# Shaping a minibinder against an Alphaproteobacteria glyoxalase

A phenylalanine on a helix is the most distinctive residue at this site on the target, a glyoxalase from Alphaproteobacteria. The site also takes in loops and strands with both nonpolar and acidic side chains.

Target sequence: MKLTLHHVNLATDRVGEMAVFYRDVLGLEVPECDVPVLEKERGYSGDVAFVTDGRIQTHLARRDPQAGFRAGQIVNPVASGHIAYRTDDIATFRAHLEAQGIPYSDWGNRAVAGWHQIFFYDPDDNVIEVHQKADGAP

Starting minibinder, 79 residues: SRSAVERALRFIRRVAERNGINRKIAEWFEWFGENHPELFVEFVRKLQAALGAEGEGEAPEISSLALEQFAQKFVSENQ

Here is the predicted structure of the unmutated complex.
């Protein structure tokens, strides 16, 4: 269950303007590969712009305060954004959270096709994502 | 009704105050009551029954973890 930083999600009401800002002011690029495939019918249907520095993605996601509730989950990853880590063993990480008494929301593949995402709070209420990507998925 | 939502909110606020409930969880309950009032009233009724707090007594004891787990289960069952 080694974790590597994968992306930062910024929730925004201005996806297009944010994409222009991150591209033109910060010099980030539109990713040419490994672009996540959004699942838009299982809780979150907002648009997301993707930019990258070549190593880490930034996801500029339309804010949706209702997305968690529609997905049947309390932790909402697009209310205030989140930081996301990738693992090769989500089942072991989930069991670790349970052993630590840390509640989490298990979104499965409801937001990103081919990923298994879970979301939880750190001690200062920032949202953390940990996910595993299926082989062959972007 | 608005009156039922207001009573449910008062109960949750008393629980949060009594037990030092995490701020984000307390804010989530306010959002829940504002955005899904009928489900919120049902949630509070079930919580009160589960905690034996259906009367006018003191707010029950419950940890932030236990309360969040109860709420997570309810939301999962009622999406």
């Amino acid at each position: 269950m080694k974790l590597t930083l994968h992306h930062v999600n910024l929730a925004t009401d201005r996806v297009g303007e944010m994409a222009v800002f991150y591209r033109d002011v910060l010099g980030l690029e539109v990713p040419e590969c490994d672009v996540p495939v959004l699942e838009k019918e299982r809780g979150y249907s907002g648009d997301v712009a993707f930019v990258t520095d070549g190593r880490i993605q930034t996801h500029l996601a339309r804010r949706d305060p209702q997305a968690g509730f529609r997905a049947g989950q309390i932790v909402n990853p697009v209310a205030s954004g989140h930081i996301a880590y990738r693992t090769d063993d989500i089942a072991t990480f989930r069991a670790h959270l349970e052993a630590q008494g840390i509640p989490y929301s298990d979104w499965g593949n409801r937001a990103v096709a081919g990923w298994h995402q879970i979301f939880f709070y750190d001690p200062d209420d920032n949202v953390i994502e940990v996910h595993q990507k299926a082989d062959g998925a972007p | 009704s608005r009156s039922a939502v207001e009573r449910a909110l008062r109960f949750i606020r008393r629980v949060a105050e009594r037990n030092g409930i995490n701020r984000k969880i307390a804010e989530w309950f306010e959002w829940f009551g504002e955005n899904h009032p009928e489900l919120f009233v049902e949630f509070v009724r079930k919580l009160q029954a589960a905690l034996g707090a259906e009367g006018e007594g003191e707010a029950p004891e419950i940890s932030s973890l236990a309360l969040e787990q109860f709420a997570q289960k309810f939301v999962s069952e009622n999406q």

Every structure and outcome here is a computer prediction, not a measurement.

Each round makes substitutions in the parent, the best design so far, and they carry forward only if the variant becomes the new parent. Residues belong to the binder unless marked as the target's.

## Round 1: Trp31 to Leu

Q: The starting design has no reliable pose, so the contacts of Trp31, in helix 2, are unknown. How does leucine fare?

A: It scores below the parent. The pose stays uncertain, leaving no contacts to explain the drop.

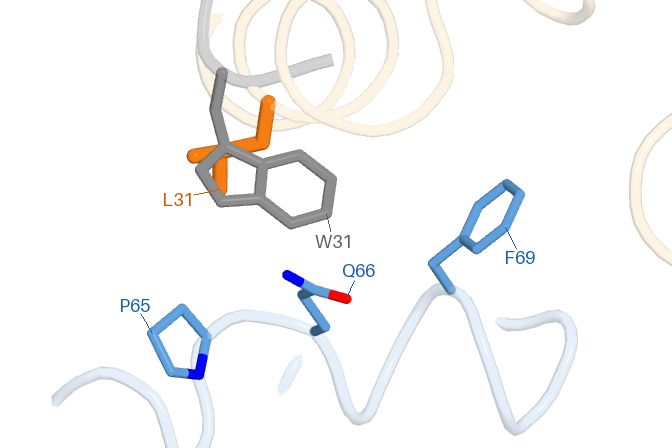
Trp31 to Leu near target Gln66 and Phe69, with the old side chain gray, the new one orange and target residues blue. Here and below, any dashes link polar atoms that lie close in one sampled model; a bond that most other predictions lack is treated as absent in the text.

## Round 2: Lys24 to Ser, His36 to Asp, Gln72 to Tyr

Q: These residues sit in helix 2, a loop and helix 4, respectively, with no known partners. What does replacing them do?

A: The result is a poorer predicted binder. It too lacks a dependable pose, and no single substitution can be blamed.

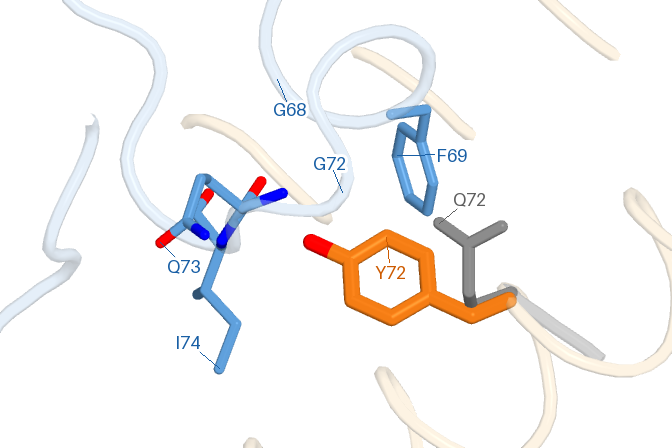
Gln72 to Tyr near target Phe69 and Ile74, with the old binder laid onto the new pose.

## Round 3: Gln72 to Asp

Q: Gln72 still has no assigned contacts. How does a shorter, acidic side chain compare?

A: Aspartate scores below the parent. With neither design reliably placed, the cause is unclear.

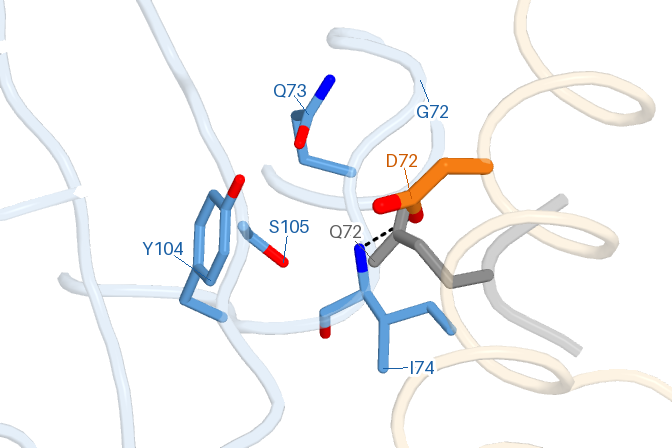
Gln72 to Asp near target Ile74, Tyr104 and Ser105.

## Round 4: Asn22 to Gln

Q: Asn22 lies in a loop, its partners unknown. What if its side chain grows by one carbon?

A: The variant scores far above the parent and replaces it. In a now credible pose, Gln22 rests against target Tyr121 and hydrogen bonds to target Asp125 and the backbone of target Asp122. The extra length probably brings the amide within reach of both.

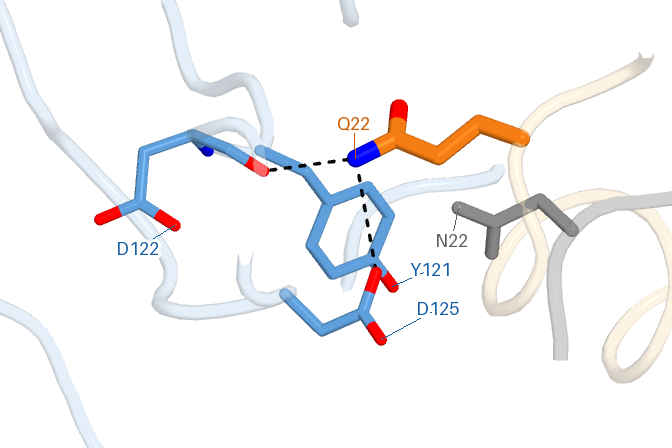
Asn22 to Gln beside target Tyr121, Asp122 and Asp125.

## Round 5: Phe32 to Leu, Asn35 to Asp, Gln72 to Arg

Q: In helix 2, Phe32 leans on target Phe69 and Asn35 grazes target Gln66. Gln72 hydrogen bonds to target Ser105 and the backbone of target Ile74 and Tyr104. What happens when all three change?

A: This is a far poorer predicted binder, with no trustworthy pose. Arginine may fail to reproduce the amide's hydrogen bonds, but its effect cannot be separated from the others.

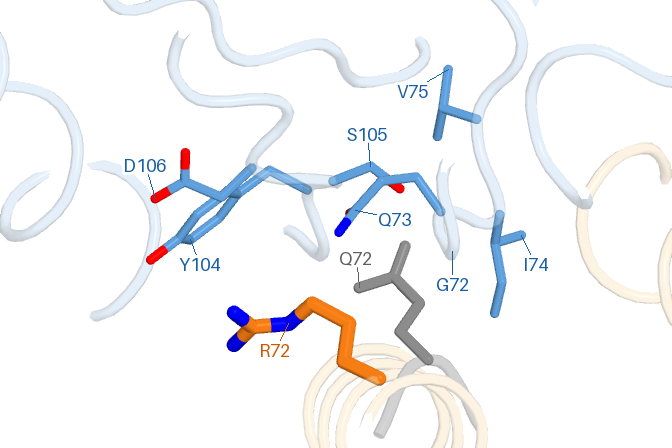
Gln72 to Arg near target Ile74, Tyr104 and Ser105.

## Round 6: Gln22 to Asn, Leu39 to Trp, Val75 to Leu

Q: Gln22 bonds to target Asp122 and Asp125, Leu39 in helix 3 brushes target Phe69, and Val75 in helix 4 meets target Phe69 and Gly72. How does shortening one and enlarging two turn out?

A: The combination scores above the parent and takes over. Asn22 has no stable contact, while Trp39 presses on target Phe69 and Leu75 keeps valine's partners. His36 gains a hydrogen bond to target Gln66, and Trp28 leaves target Phe69. Fuller nonpolar packing may outweigh the lost bonds.

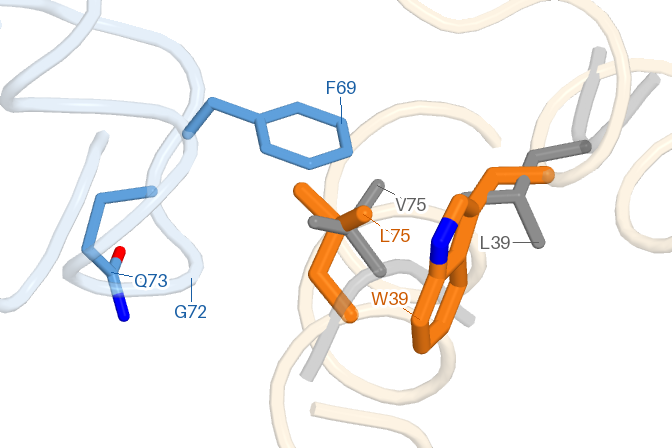
Val75 to Leu and Leu39 to Trp around target Phe69 and Gly72.

## Round 7: Trp28 to His, Phe32 to Trp

Q: From helix 2, Trp28 contacts target Ile74 and Phe32 contacts target Phe69. What do different rings do here?

A: The pair scores far below the parent, and the pose becomes uncertain. Histidine may offer too little nonpolar surface, or the new tryptophan may crowd the interface.

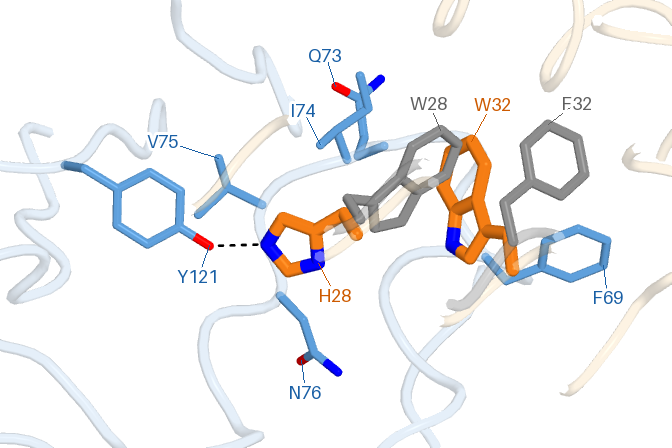
Trp28 to His and Phe32 to Trp near target Phe69 and Ile74.

## Round 8: Leu75 to Val

Q: Leu75 lies against target Phe69 and Gly72. What follows from restoring valine alone?

A: Valine makes a far poorer predicted binder. It touches the same residues, while Ser76 gains a hydrogen bond to the target's backbone and Gln69 loses one. Leucine's length probably fits the space better, which suggests it contributes to the gain in round 6.

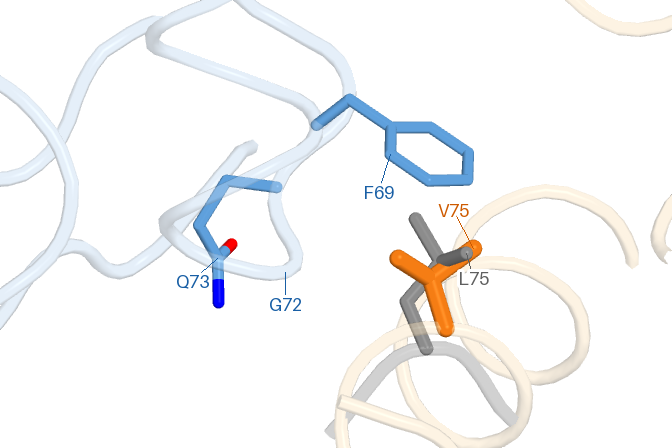
Leu75 to Val beside target Phe69 and Gly72.

## Round 9: Lys24 to Phe, Trp31 to Ser, Leu75 to Phe

Q: Lys24 lies along target Tyr121 and Asp125, Trp31 covers target Gln66 and Phe69, and Leu75 meets target Phe69 and Gly72. What does redistributing the aromatic rings do?

A: The variant scores far below the parent and cannot be placed with confidence. Lost charge at 24, lost packing at 31 or added bulk at 75 could each be responsible.

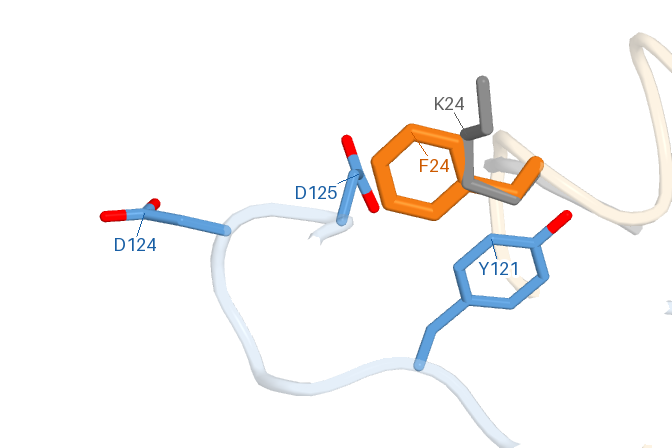
Lys24 to Phe near target Tyr121 and Asp125, with the variant laid onto the parent's pose.

## Round 10: Phe32 to Thr, Gln72 to Met

Q: Phe32 touches target Phe69, and Gln72 hydrogen bonds to target Ile74, Tyr104 and Ser105. How do threonine and methionine compare?

A: Together they give a poorer predicted binder. Thr32 only skims target Phe69, and Met72 rests on target Ile74 without the hydrogen bonds. Either loss could explain the decline.

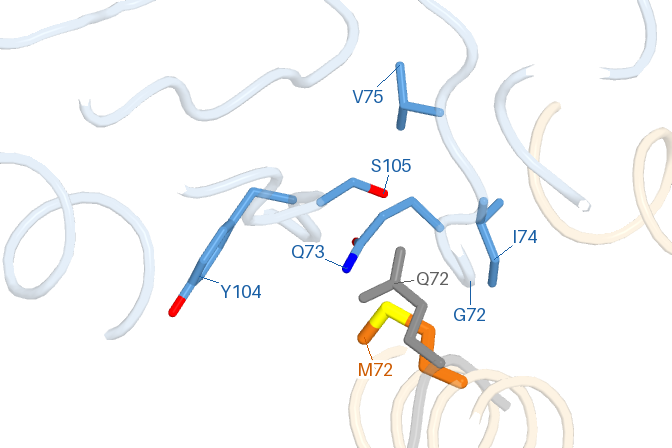
Gln72 to Met near target Ile74, Tyr104 and Ser105.

## Round 11: Leu75 to Tyr

Q: What happens when tyrosine takes the place of Leu75 against target Phe69 and Gly72?

A: It scores far below the parent, and no reliable pose remains. Taken with valine's result, this suggests a space suited to leucine and too tight for a ring.

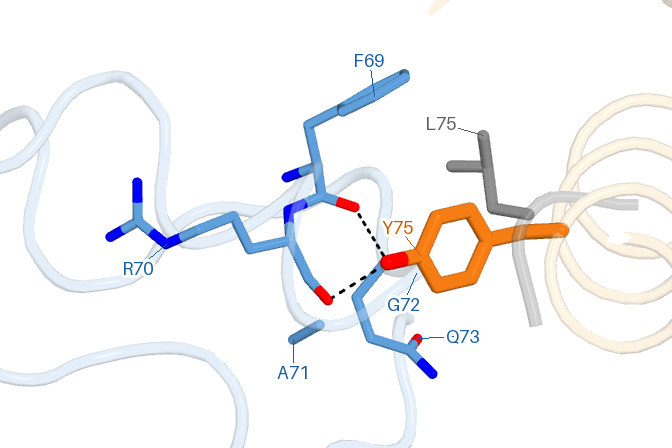
Leu75 to Tyr near target Phe69, Arg70 and Gly72.

## Round 12: Arg23 to Gly, Lys24 to His, Gln69 to Asn

Q: In helix 2, Arg23 forms a salt bridge with target Asp125, and Lys24 touches target Tyr121 and Asp125. In helix 4, Gln69 bonds to the backbone of target Tyr104. What does changing all three do?

A: A far poorer predicted binder results. His24 keeps lysine's partners, but Gly23 and Asn69 make no lasting contact, and Glu27 comes close to target Asp125. Less positive charge near that acid is one plausible cause.

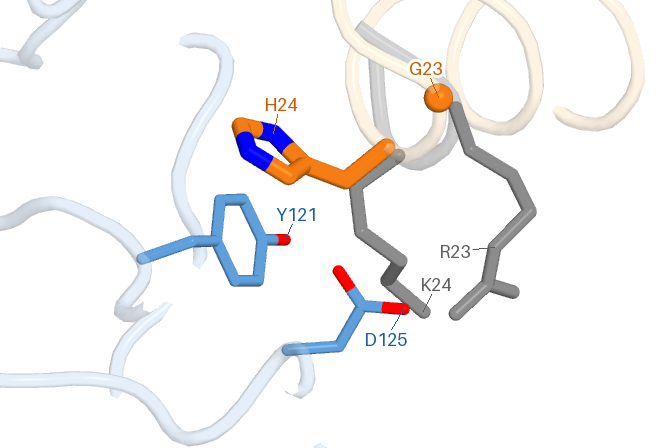
Lys24 to His and Arg23 to Gly beside target Tyr121 and Asp125.

## Round 13: Trp31 to Leu

Q: In this parent, Trp31 covers target Gln66 and Phe69. How does leucine fare in this setting?

A: The design scores far below the parent and loses its defined pose. The broad indole ring likely provides coverage that smaller side chains cannot.

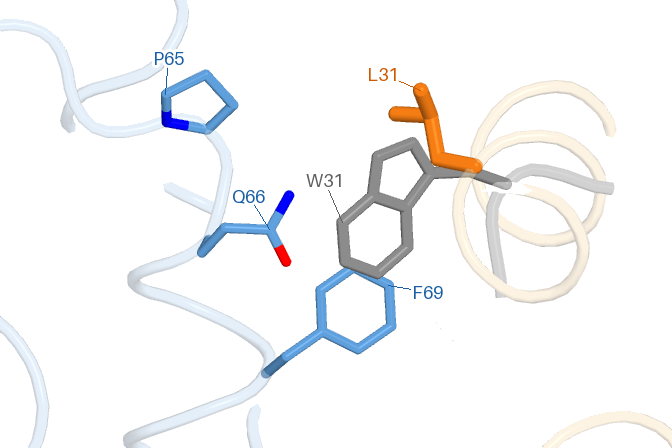
Trp31 to Leu near target Pro65, Gln66 and Phe69.

## Round 14: Glu68 to Val

Q: Glu68, in helix 4, contacts target Ile74, Pro103 and Tyr104, hydrogen bonding to that tyrosine's backbone. What does a small nonpolar residue do there?

A: Valine yields a far better predicted binder, which becomes the parent. Val68 sits against target Ile74 and Pro103 without the hydrogen bond. Elsewhere, Asn22 bonds to target Asp125, Ile25 reaches target Tyr121 and Leu65 reaches target Glu98. The nonpolar patch probably suits valine better than a partly buried charge.

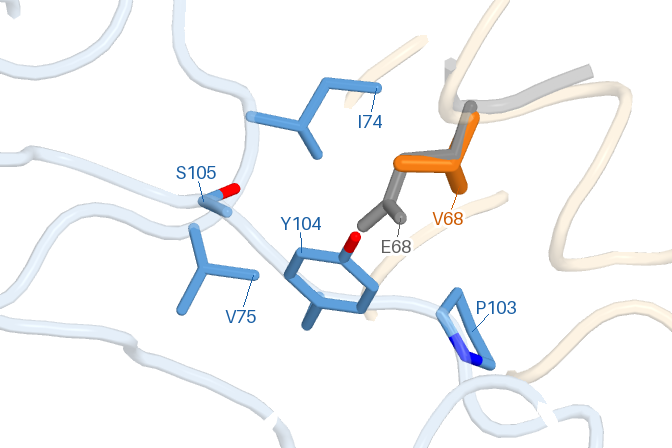
Glu68 to Val beside target Ile74, Pro103 and Tyr104.

## Round 15: Lys24 to Asp

Q: Lys24 lies against target Tyr121 and Asp125. What does reversing its charge do?

A: The reversal scores below the parent. Asp24 keeps both contacts but puts a negative charge next to target Asp125, so repulsion is the likely cost.

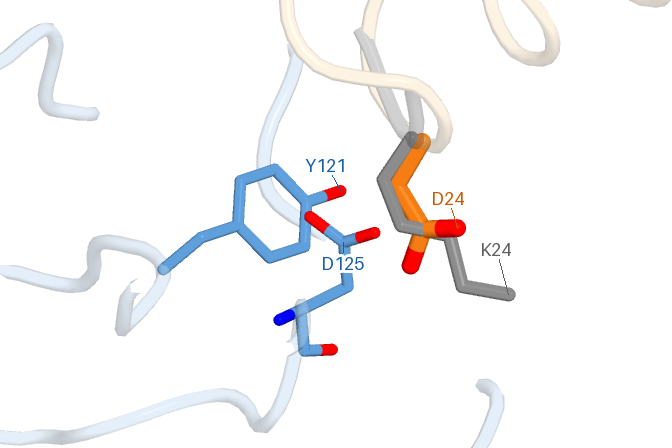
Lys24 to Asp beside target Tyr121 and Asp125.

## Round 16: Asn22 to Gln, Trp39 to Leu

Q: Asn22 hydrogen bonds to target Asp125, and Trp39 rests on target Phe69. What comes of undoing these two round 6 substitutions?

A: The variant scores above the parent and succeeds it. Gln22 adds a bond to the backbone of target Asp122, the Lys24 backbone bonds to target Asp125, and Leu39 hardly reaches target Phe69. Round 4 points to glutamine as the likelier contributor, though it is not isolated here.

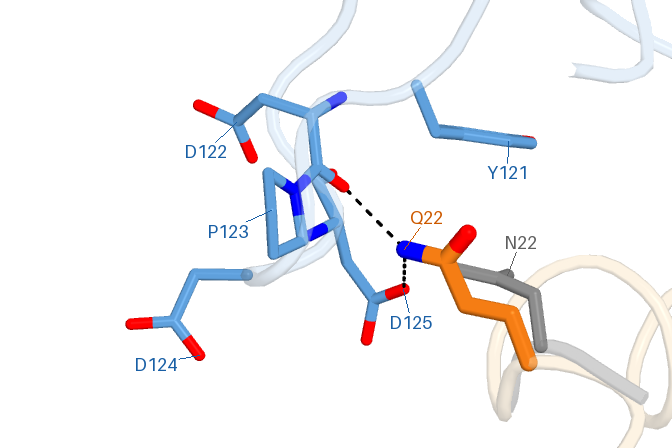
Asn22 to Gln beside target Tyr121, Asp122 and Asp125.

## The best design

The round 16 design is the best overall and scores far above the start, with a confidently predicted interface. It retains Asn22 to Gln, Glu68 to Val and Val75 to Leu.

Final sequence: SRSAVERALRFIRRVAERNGIQRKIAEWFEWFGENHPELFVEFVRKLQAALGAEGEGEAPEISSLALVQFAQKFLSENQ

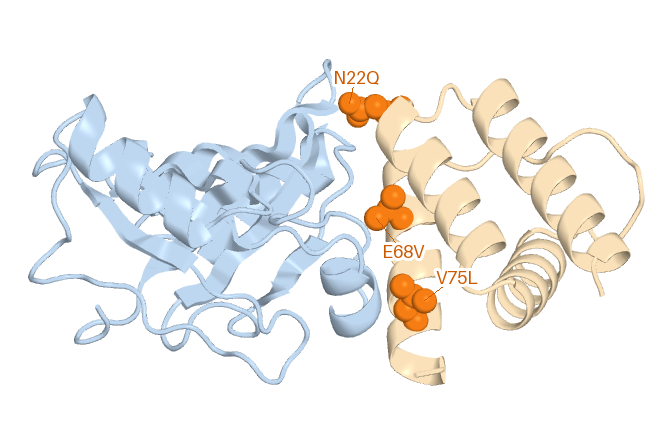
The final complex, with the target pale blue, the binder pale orange and side chains that differ from the start as orange spheres.

## What this target wants

The predictions favor nonpolar cover for target Phe69, supplied by aromatic Trp31 and Phe32 and medium-sized Leu75. Target Ile74 and Pro103 suit a small hydrophobic residue at 68, with Trp28 also on the isoleucine. Near target Asp125, they favor glutamine's reach at 22 and positive charges at 23 and 24, while the Gln72 amide hydrogen bonds to the target's backbone and Ser105. Support for positions 23, 28 and 32 is less direct, since they change only alongside others.

The choices to avoid, on these predictions, are acids at 24 or 68, a smaller side chain at 31, valine or an aromatic ring at 75, and probably the loss of glutamine at 72.